# Reading a nanobody interface on a phage tail protein

The surface this nanobody covers is a helical stretch, with neighbouring strands and a loop, on a TP901-1 family phage major tail protein from Alphaproteobacteria. All structures and binding effects here are computed, not measured.

Target sequence: MAAQQGKELLLKIHDGTDYQLIGGFTSNNFTINGETVDVTTKDSAGFKEYLDGAGVRFISTTGEGVFMNDAAFGVAHGYVLAGTHPDCQLIVPGFGTYTGRFAIKSLQMTGTQEGAVTYSFDLESAGVITFA

Starting nanobody: QVQLVESGGGLVQAGGSLRLSCTASGYTSGLFLMAWYRQAPGKERELVAAITSDGVPIYADSVKGRFTISRDNTKNTVSLQMDSLKPEDTAVYYCNAYEINYEEASIISFWGQGTQVTVSS

The predicted pose of the binder on its target:
């Protein structure tokens, strides 16, 4: 496995009042409108249109990361338990933010590192996505 | 060991309100999520609401807007305010809590014994 093949992204979930930072993750499979997007390239000019969110109808990504803390893990875990789709911000540093409802299709604790929980997950948009 | 004790159940007429309470004892401050589940006769147990240690609530669609979950970490309690109750809310309500086992990278859950809520028409 390559040491790093994804882009560092941030996930926020709306808690009813504000978007709360849940954690950062490395995306290792990122799909927009059914097309796989390579977000690891230093020169992303060929993919800028997809990353800018113009015409985005569907986003899917898989990734691995670390939750901010146990409460943030609880938010993600709670939505999986409820089977509901939270309002989220998927933040692409240096480009912008995809905003909309997302399904946490799976969430698996993969270990601990220095007392923090590591995880893997599958995310899929569950409605209209906007980009800013 | 974590122990969860529910209270506040009872009989109420449709349109009424009840407040359930659950007190946790024997735990560390590491309960990352506390929740209420319910089980009606002939149905499977289902999540009603959950709340994180930072107070972020999560609701099942069937109760959103009618039920309010809250958590008081200084008293180690989780509460469920149930308004606009319907006969279909009749069930045994169970308190539930979750802890992380860092050594095994696994989740440990704990359950109360349940409290009956009956909503008559």
């Amino acid at each position: 496995m390559a040491a790093q093949q994804g882009k560092e992204l941030l996930l926020k979930i709306h808690d009813g009042t504000d978007y709360q930072l849940i954690g950062g993750f490395t995306s290792n499979n990122f799909t927009i409108n059914g097309e796989t997007v390579d977000v690891t390239t230093k020169d992303s000019a060929g993919f800028k249109e997809y990353l800018d969110g113009a015409g985005v109808r569907f986003i899917s990504t898989t990734g691995e990361g670390v939750f901010m803390n146990d409460a943030a893990f609880g938010v993600a875990h709670g939505y999986v338990l409820a089977g509901t789709h939270p309002d989220c911000q998927l933040i692409v540093p240096g480009f912008g933010t995809y905003t909309g409802r997302f399904a946490i299709k799976s969430l698996q604790m993969t270990g601990t590192q220095e007392g923090a929980v590591t995880y893997s997950f599958d995310l899929e948009s569950a409605g209209v996505i906007t980009f800013a | 060991q974590v122990q969860l004790v529910e209270s506040g159940g009872g009989l109420v007429q449709a349109g009424g309100s009840l407040r359930l309470s659950c007190t946790a004892s024997g735990y560390t401050s590491g309960l990352f999520l506390m929740a209420w589940y319910r089980q009606a006769p002939g149905k499977e147990r289902e999540l009603v609401a959950a709340i994180t240690s930072d107070g972020v609530p999560i609701y099942a669609d069937s109760v959103k807007g009618r039920f309010t979950i809250s958590r008081d970490n200084t008293k180690n309690t989780v509460s469920l305010q149930m308004d606009s109750l319907k006969p279909e809310d009749t069930a045994v309500y169970y308190c539930n809590a979750y802890e992380i086992n860092y050594e095994e990278a696994s989740i440990i859950s704990f359950w109360g014994q349940g409290t009956q809520v009956t909503v008559s028409s």

Numbering is sequential along each chain, with no antibody scheme. Every mutation is in the binder and is made on the current lead, which is initially the starting nanobody.

## Design 1: Ile100Val

Is my colleague right that Ile100Val should bind more poorly than the current lead?

Prediction: Yes, far more poorly. In CDR3, Ile100 rests against the target's Asp70, Phe73 and Met109, bridging helix and strand. With valine, no reliable binding pose emerges. Being one carbon shorter, it probably leaves this largely hydrophobic patch underfilled.

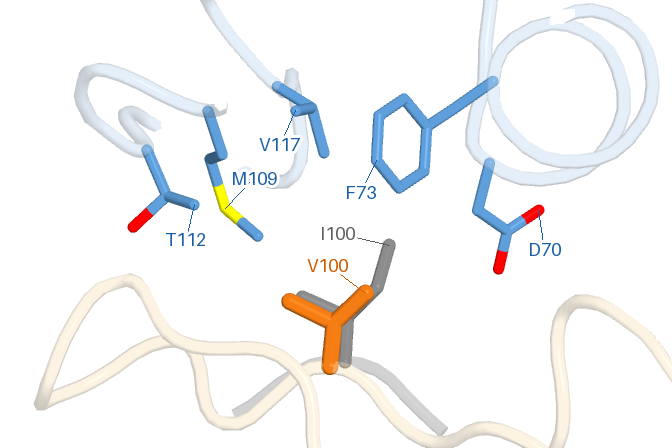
Ile100Val near target Asp70, Phe73 and Met109, with the old side chain gray, the new one orange and target residues blue. Each close-up shows one of several predicted models, with close polar atoms joined by dashes; the description keeps to bonds found in a majority of the models.

## Design 2: Leu33Asp

Does Leu33Asp render the binder less effective in the model?

Prediction: Yes, much less effective. Leu33 in CDR1 only grazes the target's Gly74, His77, Gly78 and Leu81, yet the aspartate variant cannot be placed with confidence. A carboxylate here would probably lose water against a helix face that offers little compensation.

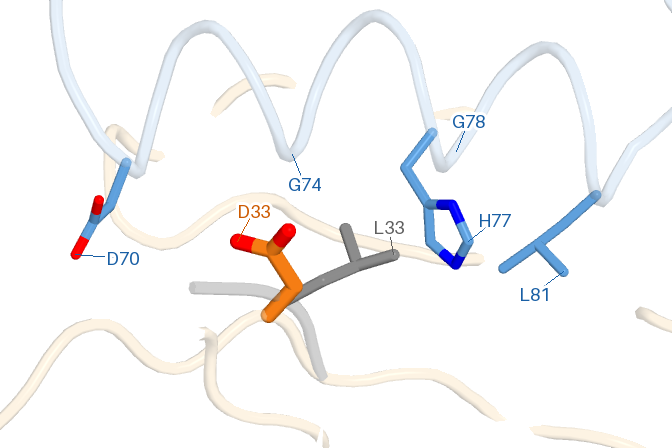
Leu33Asp laid onto the earlier pose, near target Gly74, His77, Gly78 and Leu81.

## Design 3: Tyr102His

If the current lead acquires Tyr102His, which way is binding expected to move?

Prediction: Upward. Tyr102 in CDR3 hydrogen-bonds to the target's Asp70, lies against Thr112 and Val117, and makes a backbone hydrogen bond to Thr112. Histidine keeps the Asp70 bond and the Val117 contact while giving up Thr112. Its compact ring may pair more comfortably with the carboxylate, though the contacts alone do not explain the gain. This design becomes the current lead.

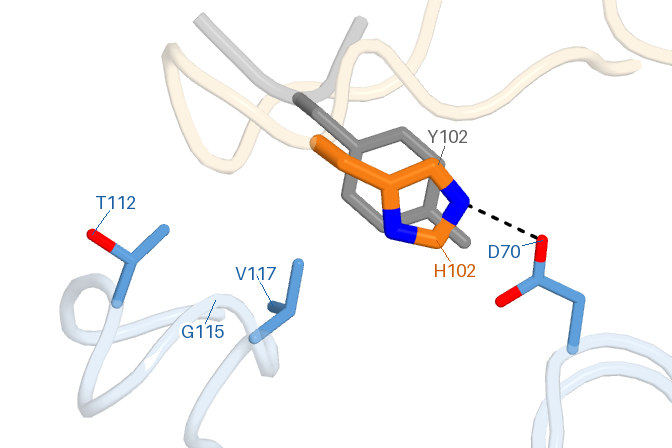
Tyr102His near target Asp70, Thr112 and Val117.

## Design 4: Thr52Gln

Determine whether predicted binding rises after Thr52Gln.

Prediction: No, it falls steeply. Thr52 in CDR2 sits against Gly74 and Val75 of the target helix, and glutamine leaves the model without a dependable pose. Glycine lets a partner come very close, so a longer polar side chain probably has nowhere to go.

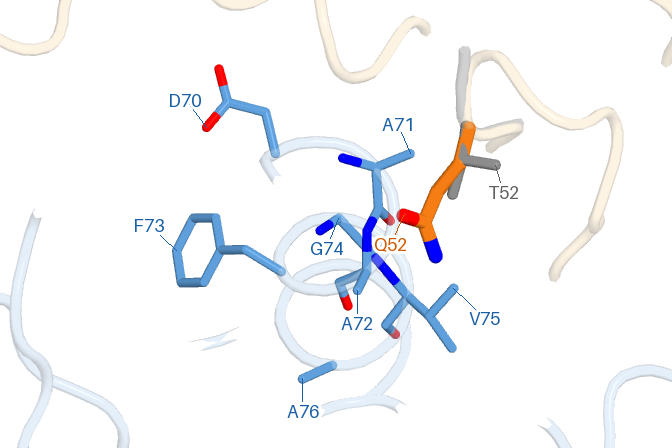
Thr52Gln laid onto the earlier pose, near target Gly74 and Val75.

## Design 5: Tyr98Lys

Is modelled binding diminished in the Tyr98Lys variant?

Prediction: No, it is enhanced. Tyr98 in CDR3 leans on the target's Leu81, whereas lysine lies against His77, one helical turn away. The new contact is packing, with no salt bridge evident. A flexible chain may settle along the helix more easily than a rigid ring. The current lead now carries both Lys98 and His102.

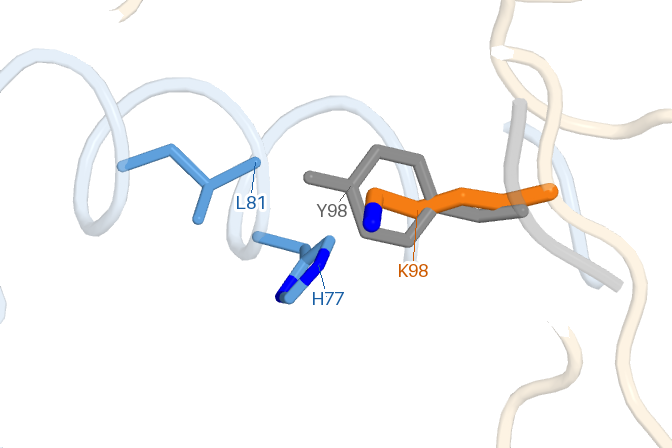
Tyr98Lys near target His77 and Leu81.

## Design 6: Ala105Leu

My colleague expects Ala105Leu to bind more weakly than the current lead. Do you agree?

Prediction: Yes, much more weakly. Ala105 in CDR3 nestles against Gly111 on a target strand. With leucine the binder shifts, the new side chain merely brushes the target's Leu10 and Met68, and the binder's Lys98 loses its contact with target His77. The space over Gly111 seems too shallow for leucine.

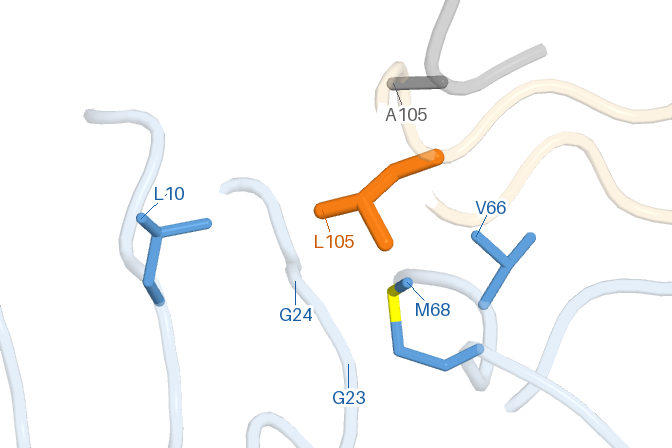
Ala105Leu near target Leu10 and Met68, with the old binder laid onto the new pose.

## Design 7: His102Tyr

Is His102Tyr expected to make the binder less effective?

Prediction: Yes, far less effective. His102 hydrogen-bonds to the target's Asp70 and touches Val117, and restoring tyrosine yields no convincing pose. This agrees with the preference for histidine in design 3. Tyrosine does allow a pose in the starting nanobody, which has Tyr98, so the benefit of Lys98 may depend on His102.

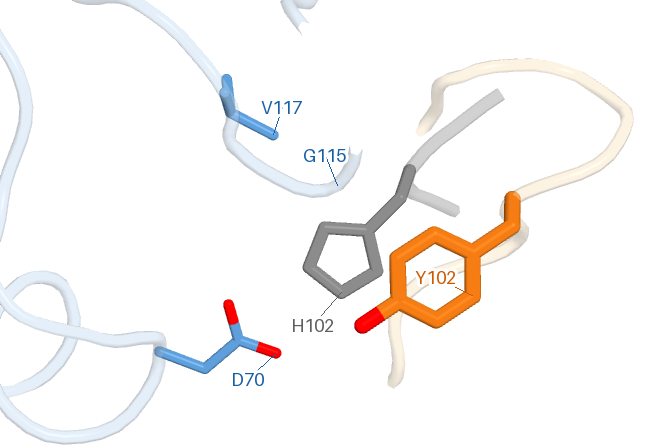
His102Tyr laid onto the earlier pose, near target Asp70, Gly115 and Val117.

## Design 8: Ile107Val

Suppose the current lead gains Ile107Val. Where does computed binding go?

Prediction: Sharply downward. Ile107 in CDR3 fits against the target's Phe73, His77 and Met109. In the variant the binder changes position, and valine meets the target's Val66 and Ala116 instead. As at position 100, the shorter side chain probably fails to fill the space by Phe73 and Met109.

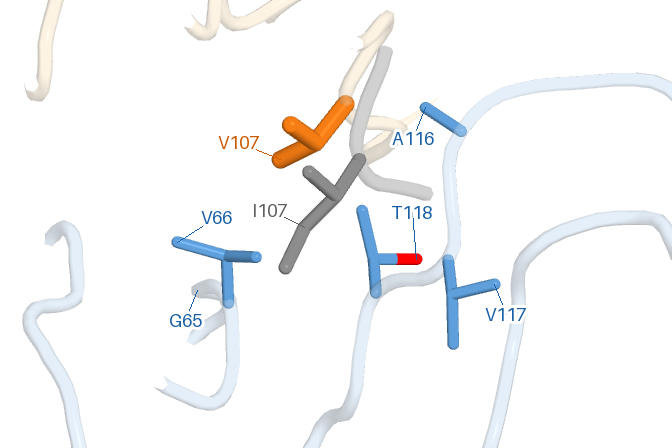
Ile107Val near target Val66 and Ala116, with the old binder laid onto the new pose.

## Design 9: Phe32Trp

Work out whether Phe32Trp raises predicted binding.

Prediction: No, it lowers it greatly. Phe32 in CDR1 covers Asp70, Phe73 and Gly74 on the target helix. With tryptophan, the model settles on no trustworthy arrangement. The residue is still aromatic, but its double ring is plausibly too large for a seat so near the target backbone.

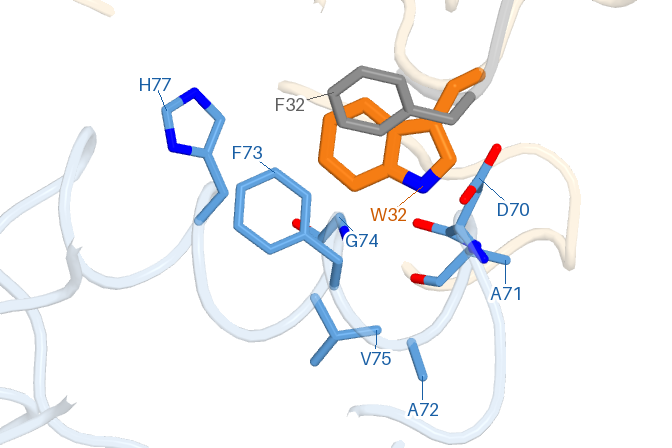
Phe32Trp laid onto the earlier pose, near target Asp70, Phe73 and Gly74.

## Design 10: Val56Met

Does the Val56Met variant show diminished binding in the model?

Prediction: Yes, severely diminished. Val56 in CDR2 touches the target's loop residue Asp15 and helix residue Val75. The methionine variant has no well-defined pose. Although both residues are hydrophobic, compact, branched valine may fit a gap that a long, flexible chain overruns.

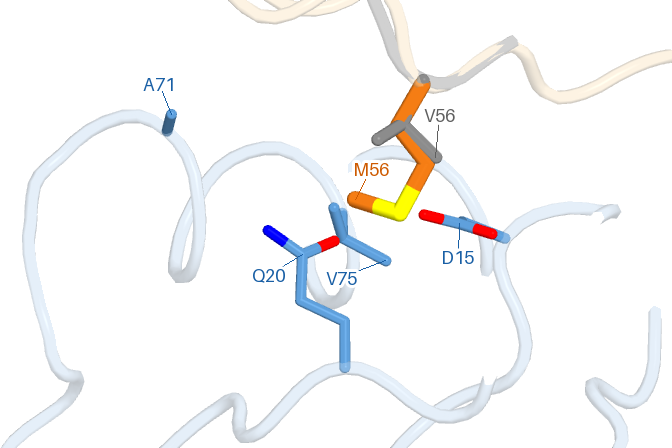
Val56Met laid onto the earlier pose, near target Asp15 and Val75.

## Design 11: Pro57Ile

A colleague thinks Pro57Ile should bind less well than the current lead. Is that so?

Prediction: Yes, and by a wide margin. Pro57 in CDR2 only skims the target's Asp15 and Tyr79. Isoleucine makes no lasting contact, and the binder moves. Such slight contacts hardly explain the loss, but proline restricts the backbone and may hold its neighbours Val56 and Ile58 in place.

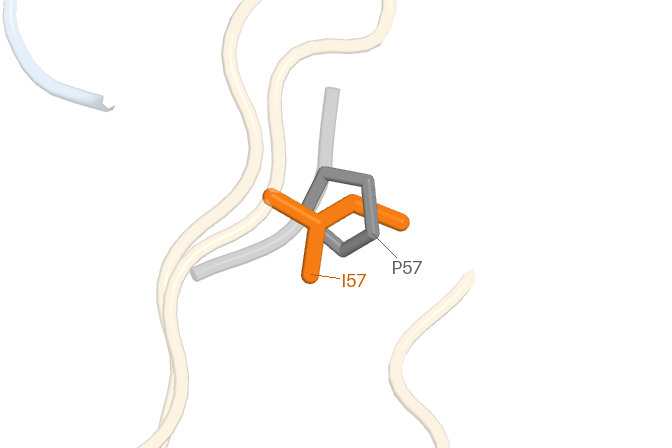
Pro57Ile with the old binder laid onto the new pose, where no target residue is close enough to draw.

## Design 12: Asp54Leu

Would Asp54Leu leave the binder less effective, according to the model?

Prediction: Yes, very much so. Asp54 in CDR2 abuts the target's Ala71, and with leucine no credible pose is found. A hydrophobic residue might seem a natural partner for alanine. However, aspartate often stabilises tight turns, and the binder's Asp54 and Gly55 may form one.

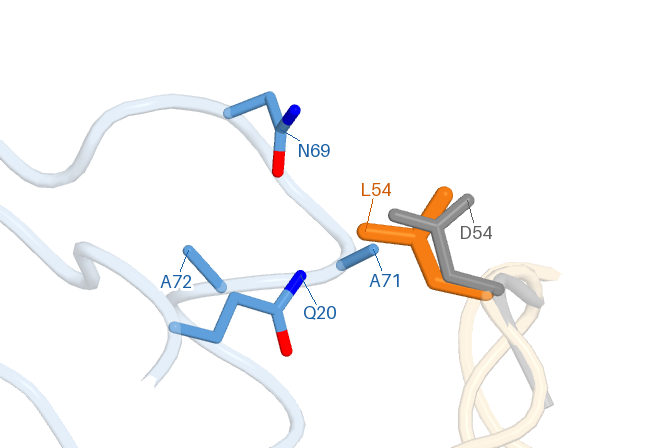
Asp54Leu laid onto the earlier pose, near target Asn69 and Ala71.

## Design 13: Ile100Met

Imagine the current lead with Ile100Met. In which direction does predicted binding move?

Prediction: Probably nowhere; it stays about level. Methionine keeps isoleucine's contacts with the target's Asp70, Phe73 and Met109 and also reaches Val117. Together with the valine result, this suggests that the site needs enough hydrophobic bulk but tolerates different shapes. The added contact brings no clear gain, so the current lead keeps Ile100.

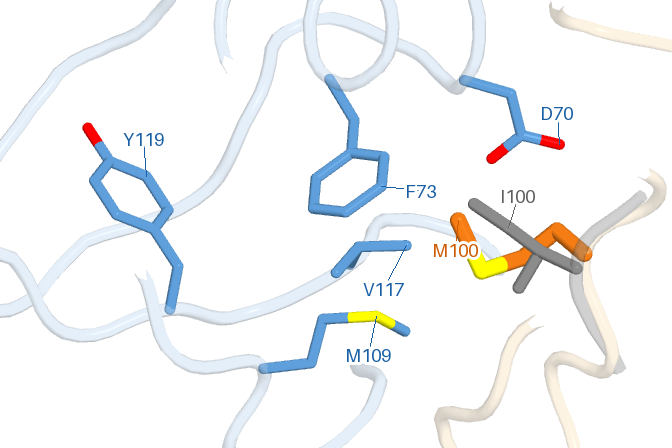
Ile100Met near target Asp70, Phe73, Met109 and Val117.

## Design 14: Phe32Leu

Decide whether computed binding rises with Phe32Leu.

Prediction: No, it drops a long way. Leucine touches the same target residues as phenylalanine, namely Asp70, Phe73 and Gly74, so the contacts do not account for the drop. Since tryptophan also fares badly, the site may need both the flatness and the size of a single aromatic ring.

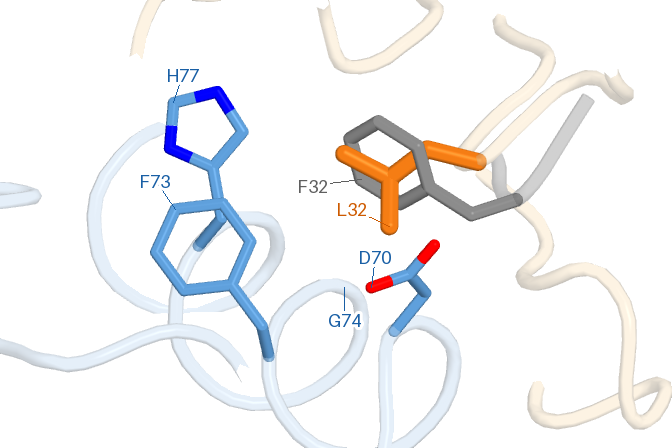
Phe32Leu near target Asp70, Phe73 and Gly74.

## Design 15: Asp54Thr

Is binding expected to be diminished in the Asp54Thr variant?

Prediction: Yes, greatly diminished. Where Asp54 meets the target's Ala71, threonine holds no consistent contact. The binder is displaced, and its Ala105 leaves the target's Gly111. With both leucine and a small polar residue doing poorly, aspartate's own charge or turn geometry is the likely requirement.

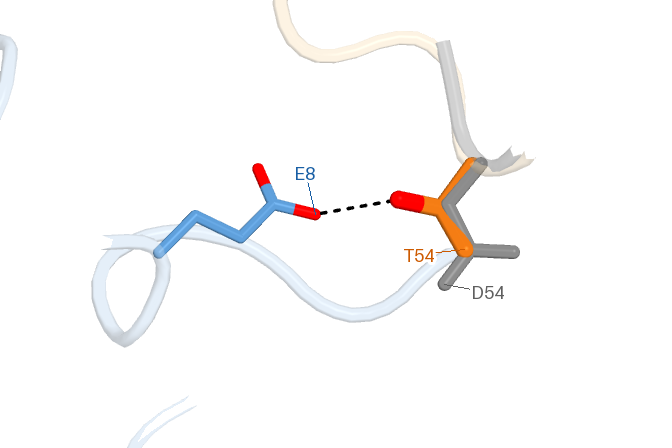
Asp54Thr near target Glu8, with the old binder laid onto the new pose.

## The resulting nanobody

The best design overall is design 5, which carries Tyr102His and Tyr98Lys. It is predicted to bind far better than the starting nanobody, and its interface is modelled with confidence.

Final sequence: QVQLVESGGGLVQAGGSLRLSCTASGYTSGLFLMAWYRQAPGKERELVAAITSDGVPIYADSVKGRFTISRDNTKNTVSLQMDSLKPEDTAVYYCNAKEINHEEASIISFWGQGTQVTVSS

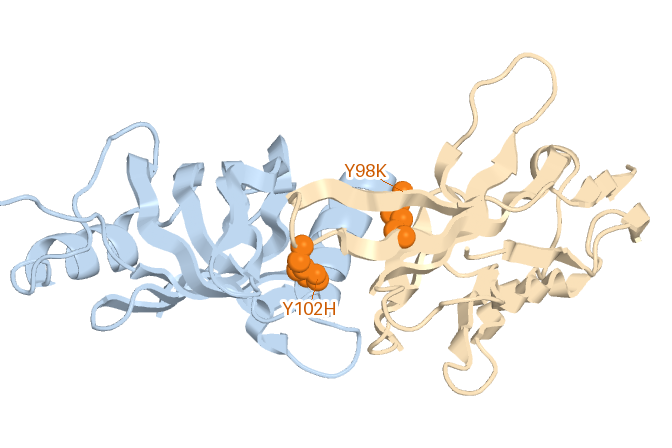
The whole final complex, with the target pale blue, the binder pale orange and the side chains that differ from the start as orange spheres.

## What this target wants

The predictions favor a close fit along the target helix from Asp70 to Ala82, with CDR3 reaching onto the adjacent strands. Around target Phe73 and Met109, they favor ample hydrophobic side chains: isoleucine or methionine at binder position 100, and isoleucine at 107. Binder position 32 does best with phenylalanine, 102 with histidine hydrogen-bonded to target Asp70, and 98 with lysine against target His77, at least alongside His102.

Opposite the target's Gly74 and Gly111, the models prefer the binder's small Thr52 and Ala105. They also favor keeping its Leu33, Asp54, Val56 and Pro57, modest as their contacts look. Binder Leu47 and Ile58 cover the far end of the helix but remain untested.

The changes to avoid, as predicted, are shortening either CDR3 isoleucine, lengthening the side chains at 52, 56 or 105, placing an acid at 33, resizing Phe32, and disturbing Asp54 or Pro57.